# Design review: an antibody Fv against 4-oxalocrotonate tautomerase

An arginine on a helix of the bacterial enzyme 4-oxalocrotonate tautomerase stood at the centre of this site, with all three heavy-chain CDR loops of an antibody Fv gathered around it. All structures and changes in binding described here were computed, not measured.

Target sequence: MPYIHIQVSGDPDDSLAAKIAASASELTARILGKDPALTAVVIDFIAASRWFIAGSVLTASTKRSYHWSVSITDETNTKAEKARYMRDVHEEMNRLLGGVADHSYIYVIDARAAAYGWGGETQEHRYQHA

Starting Fv: VH: EVQLVQSGAEVKKPGASVKVSCKASGYTLRNSFLHWVRQAPGQGLEWIGYINPYNGKPTYRRKFQGRVTMTADTSTSTVYMELSSLRSEDTAVYYCARRTFRDLTLGYWGQGTLVTVSS VL: DVQVTQSPSSLSASVGDRVTITCRSSQSVDPFNVFNSMSWYLHKPGKAPQLLIYENSNRASGVPDRFSGSGSGTDFTLTISSLQPEDFATYYCQQNYLFKLTFGQGTKVEIK

The predicted pose of the binder on its target:
Amino acid sequence: MPYIHIQVSGDPDDSLAAKIAASASELTARILGKDPALTAVVIDFIAASRWFIAGSVLTASTKRSYHWSVSITDETNTKAEKARYMRDVHEEMNRLLGGVADHSYIYVIDARAAAYGWGGETQEHRYQHA
Amino acid sequence: EVQLVQSGAEVKKPGASVKVSCKASGYTLRNSFLHWVRQAPGQGLEWIGYINPYNGKPTYRRKFQGRVTMTADTSTSTVYMELSSLRSEDTAVYYCARRTFRDLTLGYWGQGTLVTVSS
Amino acid sequence: DVQVTQSPSSLSASVGDRVTITCRSSQSVDPFNVFNSMSWYLHKPGKAPQLLIYENSNRASGVPDRFSGSGSGTDFTLTISSLQPEDFATYYCQQNYLFKLTFGQGTKVEIK
Repeated sequence: MPYIHIQVSGDPDDSLAAKIAASASELTARILGKDPALTAVVIDFIAASRWFIAGSVLTASTKRSYHWSVSITDETNTKAEKARYMRDVHEEMNRLLGGVADHSYIYVIDARAAAYGWGGETQEHRYQHA
Repeated sequence: EVQLVQSGAEVKKPGASVKVSCKASGYTLRNSFLHWVRQAPGQGLEWIGYINPYNGKPTYRRKFQGRVTMTADTSTSTVYMELSSLRSEDTAVYYCARRTFRDLTLGYWGQGTLVTVSS
Repeated sequence: DVQVTQSPSSLSASVGDRVTITCRSSQSVDPFNVFNSMSWYLHKPGKAPQLLIYENSNRASGVPDRFSGSGSGTDFTLTISSLQPEDFATYYCQQNYLFKLTFGQGTKVEIK
């Protein structure tokens, strides 16, 4: 039941956000095997004037950047799946944003089942009562 | 160029099973879901389901749940759809199809496989 | 599951006519929501279906500009502004929702 939080450099753009959210859901379903009906995607746009890479403000660059966090239940994905996911996310964000800095970060967060949940129930509870 | 090439026409009796293949080329099979759609004579297009070739996991339309099995063989870049307990109503042309790159609509189609179910 | 009702089921028209086909969905579509979008296909006997319109109103590559898609909420329209001889075919709308697809019943466009 993934929760995906994506920060993107630049001005707010609802059309771009929808495209990013569609790609996020597809990649998470295909590579991590997650149910798109249970996937939440939240997108923030952060002004390039407040985004720094190697000490340089992003407004001095023709490239954009992102920060991508996906929370998943621990022990449900392999390291090979995570590695492929990070590569394919970077390629897709590079395409959608028209070029991204190499220092755009992806976290795949393995959450303990007893400490992660949705709809007011833990993943541990849902596992025990499946 | 993306191409989807399907197996040839089949004639089956009621109660039998049929397995249709769809061989993909021009892209890496694991990079896209593969859908199956059919059209019975005089009828419209009907979605059956899709398979995720990355992990082999299918999703079926509820109507076909329990009668359809989709599998993928990434070593041969081939997807299979098997429909069991065939009835005369299953007579149709069966298509495999793939979405266009990153949009969610079916831009690439196989040539179709006619399956005829008759006694 | 999403249900899509397409009308008319058939129509007769002459070359040069303006043709309008409609689809109504049980699930509202937002023009900026790519998870829930309407598409249109052309289908001729013995051929694979051909994508005409995706994401409510975008023409697929190589599709002539006489084809246009429009609509909002639950009601969607494919318009052919001036029907050509090659346009006599069956047309389908299709809604995508979370990778599950639903086709309309089809509209057969026949020569008058």

Binder residues carry H: for the heavy chain or L: for the light chain, and residues without a prefix belong to the target. Numbering runs sequentially along each chain and follows no antibody scheme.

In the starting model, H:Phe33, H:Asn52 and H:Tyr54 lay against the target's Arg30, while H:Arg30 and H:Asn31 sat near a second target arginine, Arg84. The light chain covered Ala22, Ser25 and Glu26 on the helix, along with the loop residues Pro36 and Ala37. Each trial was built on the current lead, the best design up to that point, and judged against it.

## CDR-H1 and CDR-L1 along the helix

When H:Ser32→Ala was introduced in the first trial, the predicted complex was about as tight as before. This CDR-H1 serine only grazed the target's Arg30, and alanine did the same, so the hydroxyl seemed to contribute little. The starting design remained the current lead.

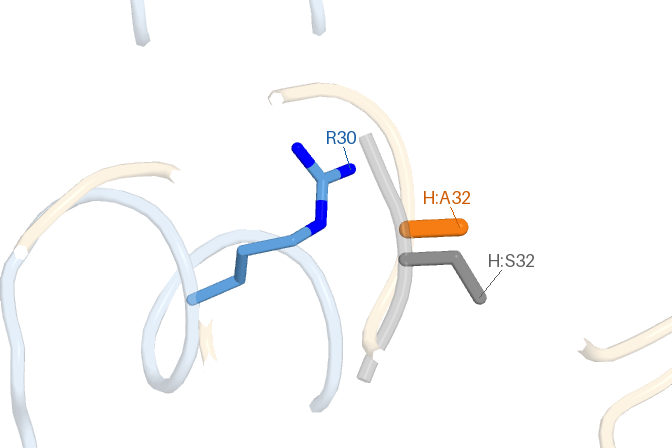
H:Ser32→Ala beside the target's Arg30, with the old side chain in gray, the new one in orange and the target in blue. Dashes in these pictures mark polar contacts in a single prediction; the discussion ignores those that don't recur across predictions.

The computed verdict on L:Phe35→Leu was greatly improved binding, and this variant became the current lead. Both side chains rested on Ala22 and Ser25 from CDR-L1, so a change of partners did not explain the gain. Leucine may simply have fitted against these small helix residues better than a broad, rigid ring.

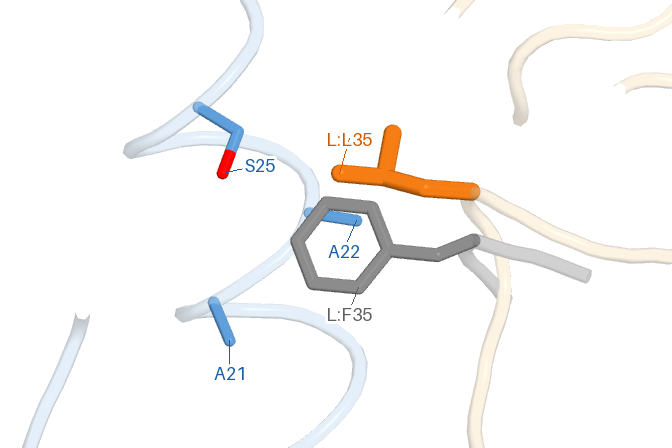
L:Phe35→Leu with the target's Ala21, Ala22 and Ser25.

With H:Arg102→Ser/L:Phe32→Tyr in place, the binder was predicted to roughly match the current lead. In CDR-H3, serine gave up a glancing contact with Arg95. In CDR-L1, tyrosine kept the ring's contact with Asp14 and added Ser15. Either these peripheral changes mattered little or they cancelled, and neither was kept.

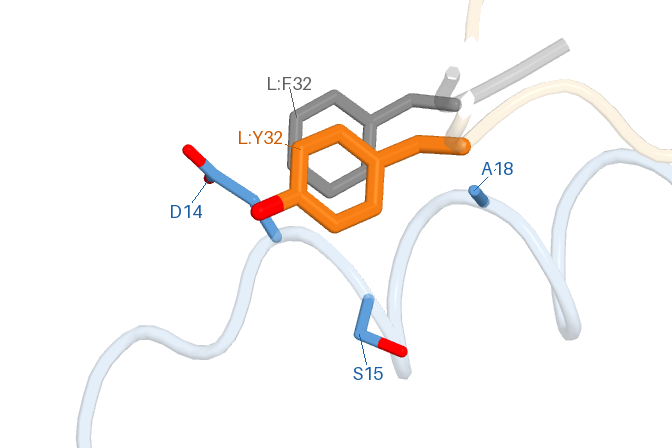
L:Phe32→Tyr with the target's Asp14, Ser15 and Ala18.

For H:Ser32→Lys, predicted affinity was sharply down. Lysine, like serine, only brushed the target's Arg30, and H:Arg99 even gained packing and a salt bridge with Glu26, so the contacts did not account for the loss. A long, positive side chain may have been hard to accommodate in this loop so near a target arginine.

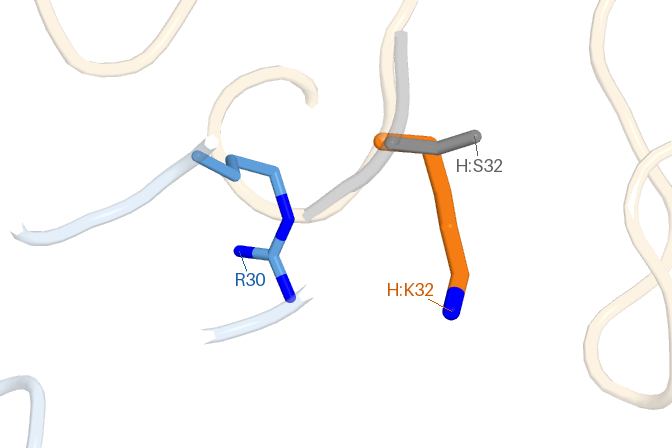
H:Ser32→Lys beside the target's Arg30.

When H:Ser32→Tyr was introduced, the modelled complex was weaker. Contact with the target's Arg30 stayed marginal and offered no explanation. Together with the lysine result, this suggested limited room at the position, with positive charge perhaps an additional cost. Serine stayed.

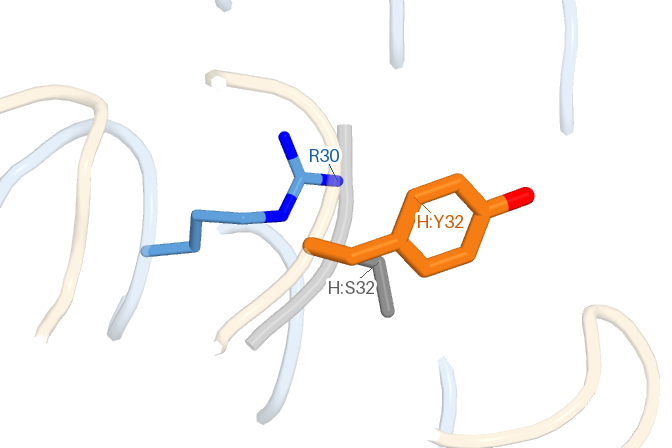
H:Ser32→Tyr beside the target's Arg30.

## The heavy-chain hydrogen bonds and the CDR-L1 surface

The verdict on H:Asn52→Asp/L:Phe32→Arg was a large reduction in predicted binding. In the current lead, H:Asn52 of CDR-H2 lay against the target's Arg30 and hydrogen-bonded to its backbone, while L:Phe32 met Asp14. The variant could not be placed reliably on the target, leaving no new contacts to inspect. Aspartate lacks the amide hydrogen-bond donor of asparagine, which was one possible cause, but the trial did not separate the two swaps.

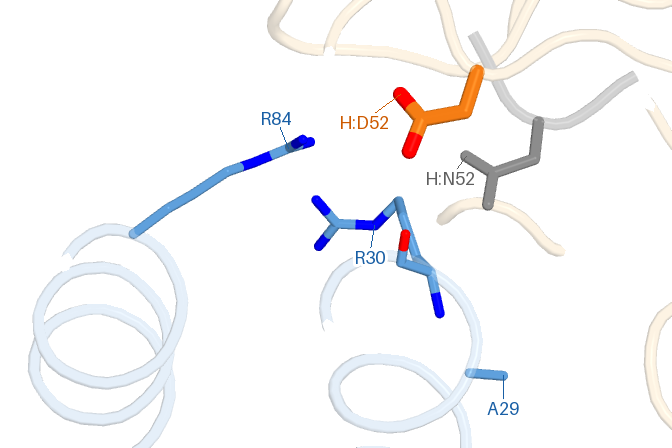
H:Asn52→Asp with the target's Ala29, Arg30 and Arg84.

With H:Arg30→Thr/L:Leu35→Trp in place, the binder was expected to underperform the current lead. In CDR-H1, threonine preserved a backbone hydrogen bond to the target's Arg30 and replaced a like-charge approach to Arg84 with a hydrogen bond. Tryptophan still covered Ala22 and Ser25 and extended to Glu26. Since the threonine contacts looked favorable and leucine had already outranked an aromatic residue, the bulky indole was the likelier liability, although it was not tested alone.

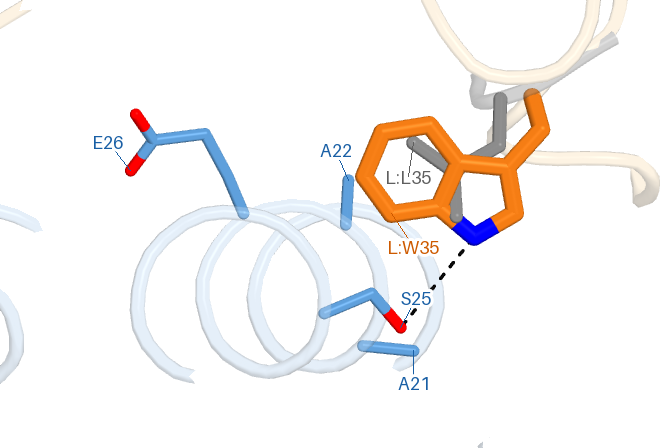
L:Leu35→Trp with the target's Ala21, Ala22, Ser25 and Glu26.

For L:Leu35→Ile, computed affinity was down. Isoleucine held on to Ala22 but lost the contact that leucine made with Ser25. The two are isomers, so shape was the probable cause: branching next to the backbone puts the same hydrophobic bulk in a different place. Leucine was retained.

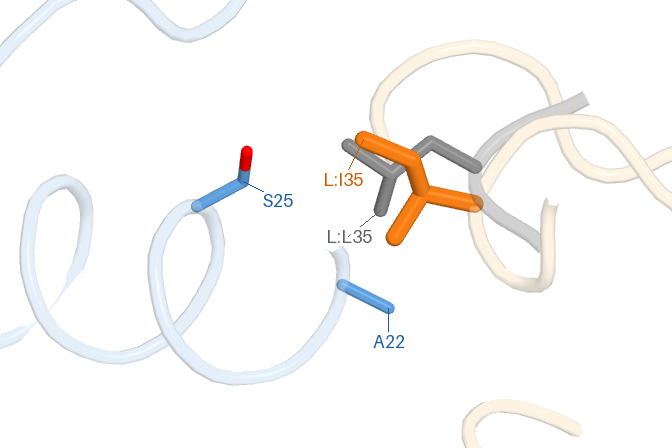
L:Leu35→Ile with the target's Ala22 and Ser25.

## The aromatic residues around the target's Arg30

When H:Tyr54→Lys was introduced, the predicted complex was far weaker. The CDR-H2 tyrosine had lain across Ile31 and Arg84, and the lysine variant gave no trustworthy bound arrangement. Removing a ring from that surface while adding positive charge near two arginines plausibly imposed a double penalty.

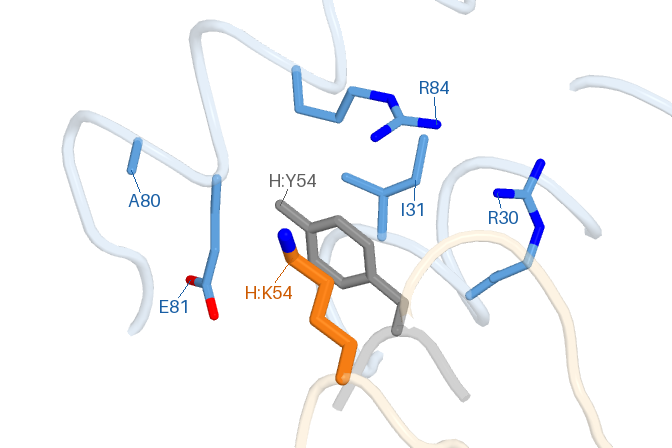
H:Tyr54→Lys with the target's Arg30, Ile31, Ala80, Glu81 and Arg84.

The modelled verdict on H:Tyr54→Gln was reduced binding. Glutamine settled against the target's Arg30 and Arg84 but left Ile31, and the hydrogen bond from H:Asn31 to Arg84 disappeared. That a neutral replacement also fell short, though by less than lysine, suggested that the ring itself was useful. Tyrosine stayed.

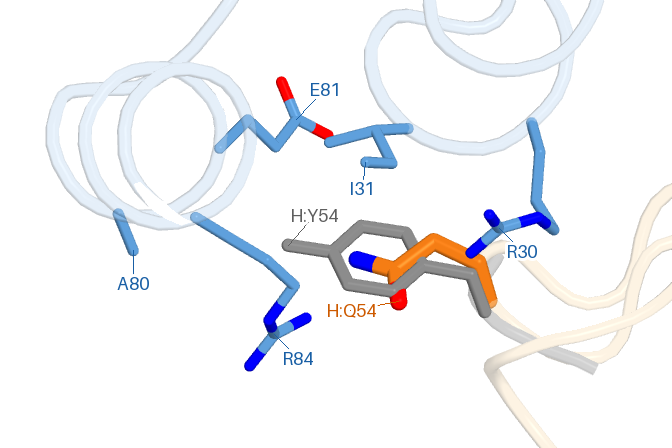
H:Tyr54→Gln with the target's Arg30, Ile31, Ala80, Glu81 and Arg84.

With H:Phe33→Leu/L:Leu98→Asn in place, the binder was predicted to fall far behind the current lead. H:Phe33 in CDR-H1 had pressed against the target's Arg30, and L:Leu98 in CDR-L3 against Pro36 and Ala37. The variant's position on the target was too uncertain for its contacts to be read. One swap removed an aromatic face and the other made a hydrophobic side chain polar, so either could have been responsible.

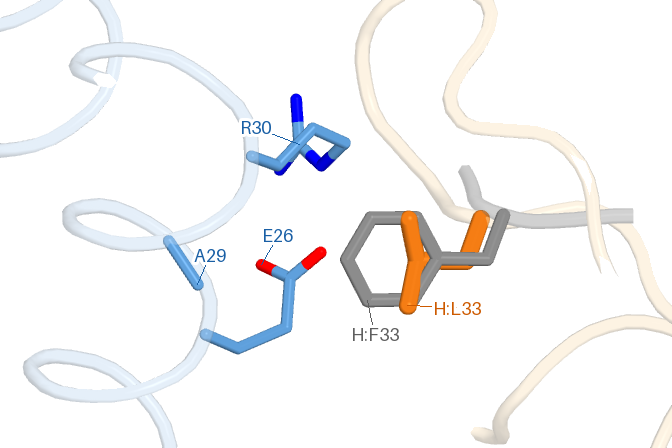
H:Phe33→Leu with the target's Glu26, Ala29 and Arg30.

## CDR-H1 opposite Arg84

For H:Arg30→Thr/H:Asn31→Asp, predicted affinity was up, and the pair entered the current lead. H:Arg30 had held a positive charge close to Arg84. Threonine removed it, kept the backbone hydrogen bond to the target's Arg30, and bonded to Arg84 through both backbone and side chain.

Next door, aspartate turned the asparagine's hydrogen bond with Arg84 into a salt bridge and made a backbone hydrogen bond to the target's Arg30, although it also came near the like-charged Asp88. Better charge matching around Arg84 was the natural reading, but neither swap was tried alone, so the gain belonged to the pair.

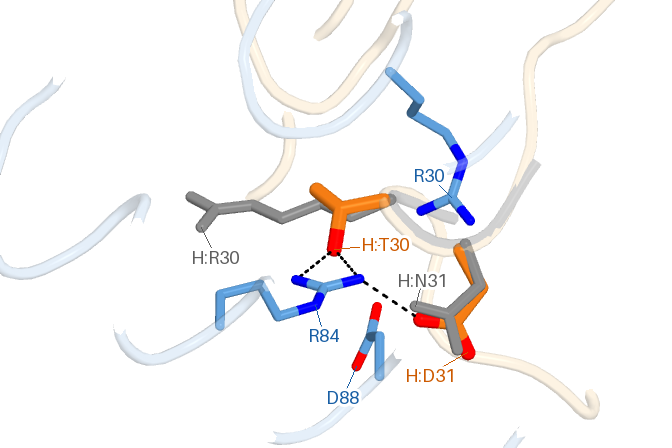
H:Arg30→Thr/H:Asn31→Asp with the target's Arg30, Arg84 and Asp88.

## CDR-L3 between helix and loop

When L:Phe99→Asn was introduced, the computed complex was much weaker. Phenylalanine had spanned Glu26 on the helix and Pro36 in the loop, whereas the small, polar asparagine only skimmed Ala29 and Pro36. H:Thr30 also lost its hydrogen bonds to Arg84, hinting that this light-chain ring helped seat the whole Fv. Phenylalanine was kept.

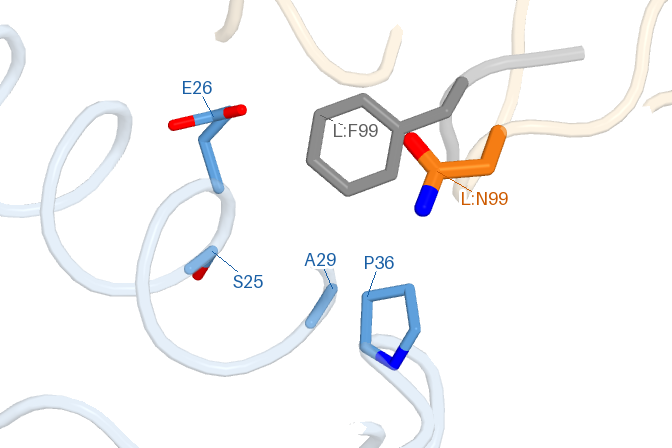
L:Phe99→Asn with the target's Ser25, Glu26, Ala29 and Pro36.

## The heavy-chain loops from centre to rim

The verdict on H:Ser32→Ala, this time in the updated background, was improved predicted binding, and the variant became the current lead. Both residues again made only faint contact with the target's Arg30, so the contacts left the gain unexplained. The same swap had been neutral in the starting design. Alanine may have suited the loop better once H:Thr30 and H:Asp31 preceded it, although the background now included L:Leu35 as well.

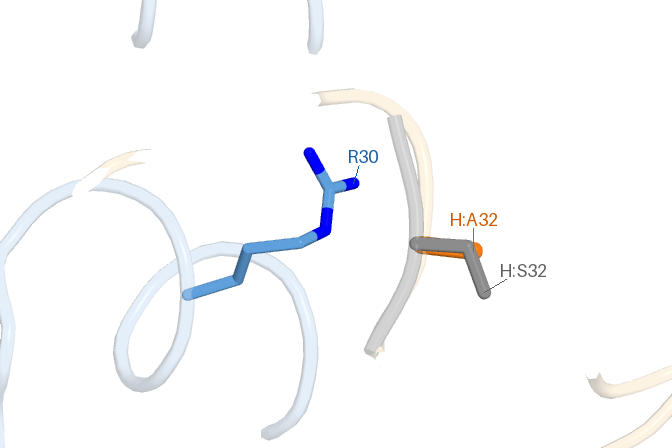
H:Ser32→Ala beside the target's Arg30.

With H:Phe33→Thr/H:Phe101→Tyr in place, the binder was predicted to trail the current lead by a wide margin. Threonine scarcely reached the target's Arg30, where the ring had rested. In CDR-H3, a faint contact with Arg95 gave way to no persistent contact. The lost packing at the centre seemed the likelier cause, though the swaps were not separated.

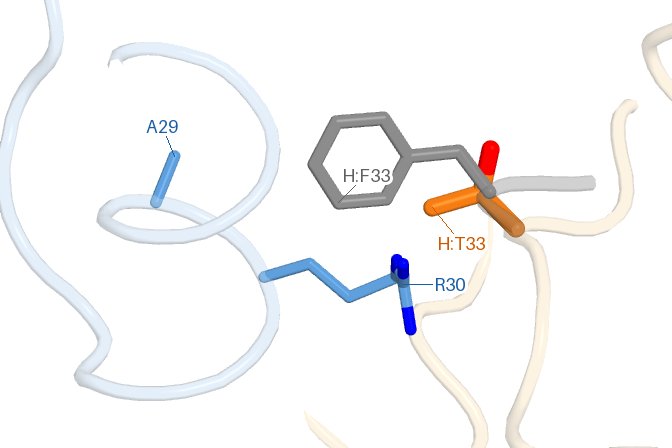
H:Phe33→Thr with the target's Ala29 and Arg30.

For H:Phe33→Ile/H:Asn55→Glu, modelled affinity was steeply down. Isoleucine also kept only a tenuous contact with the target's Arg30. In CDR-H2, asparagine had grazed that arginine and Gly33, while glutamate gained a hydrogen bond to the Gly33 backbone but brought its negative charge near Glu81. The new bond apparently could not offset the lost packing, the repulsion or both, and neither swap was kept.

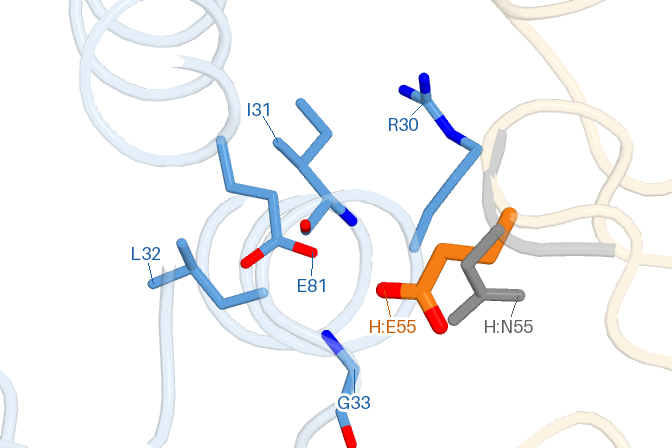
H:Asn55→Glu with the target's Arg30, Ile31, Leu32, Gly33 and Glu81.

## The whole interface

The highest-ranked variant carried H:Arg30→Thr/H:Asn31→Asp/H:Ser32→Ala/L:Phe35→Leu. It was predicted to bind far better than the starting design, and its interface was modelled with confidence.

Final Fv: VH: EVQLVQSGAEVKKPGASVKVSCKASGYTLTDAFLHWVRQAPGQGLEWIGYINPYNGKPTYRRKFQGRVTMTADTSTSTVYMELSSLRSEDTAVYYCARRTFRDLTLGYWGQGTLVTVSS VL: DVQVTQSPSSLSASVGDRVTITCRSSQSVDPFNVLNSMSWYLHKPGKAPQLLIYENSNRASGVPDRFSGSGSGTDFTLTISSLQPEDFATYYCQQNYLFKLTFGQGTKVEIK

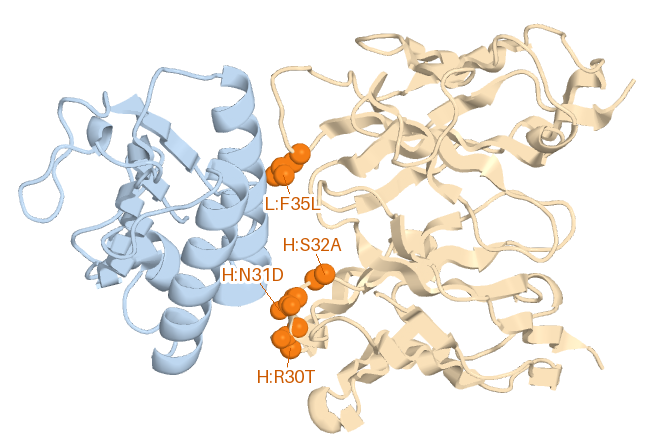
The whole final complex, with the target in pale blue, the binder in pale orange and the side chains that differ from the start as orange spheres.

On the heavy chain, the predictions favored aromatic and hydrogen-bonding residues around the target's two arginines: H:Phe33 and H:Asn52 against Arg30, and H:Tyr54 across Ile31, Glu81 and Arg84. Every variant lacking H:Phe33 or H:Asn52 ranked far lower, though each carried a second swap. Opposite Arg84, the preferred pair was a small hydrogen-bonding residue and an acid, H:Thr30 and H:Asp31, followed by a small side chain, H:Ala32, whose advantage depended on the background.

On the light chain, they favored leucine's particular shape at L:35, over Ala22 and Ser25, and the ring of L:Phe99 between Glu26 and Pro36. L:Val34 and L:Leu98 added hydrophobic contacts whose individual worth was not tested.

The predictions argued against positive charge at H:32 or H:54, bulk at H:32, an aromatic or β-branched residue at L:35, and giving up the rings at H:33, H:54 or L:99. Nor did they support adding acids freely around this basic site, since the variants with one at H:52 or H:55 both ranked far lower. The one added acid that was carried forward paired directly with Arg84.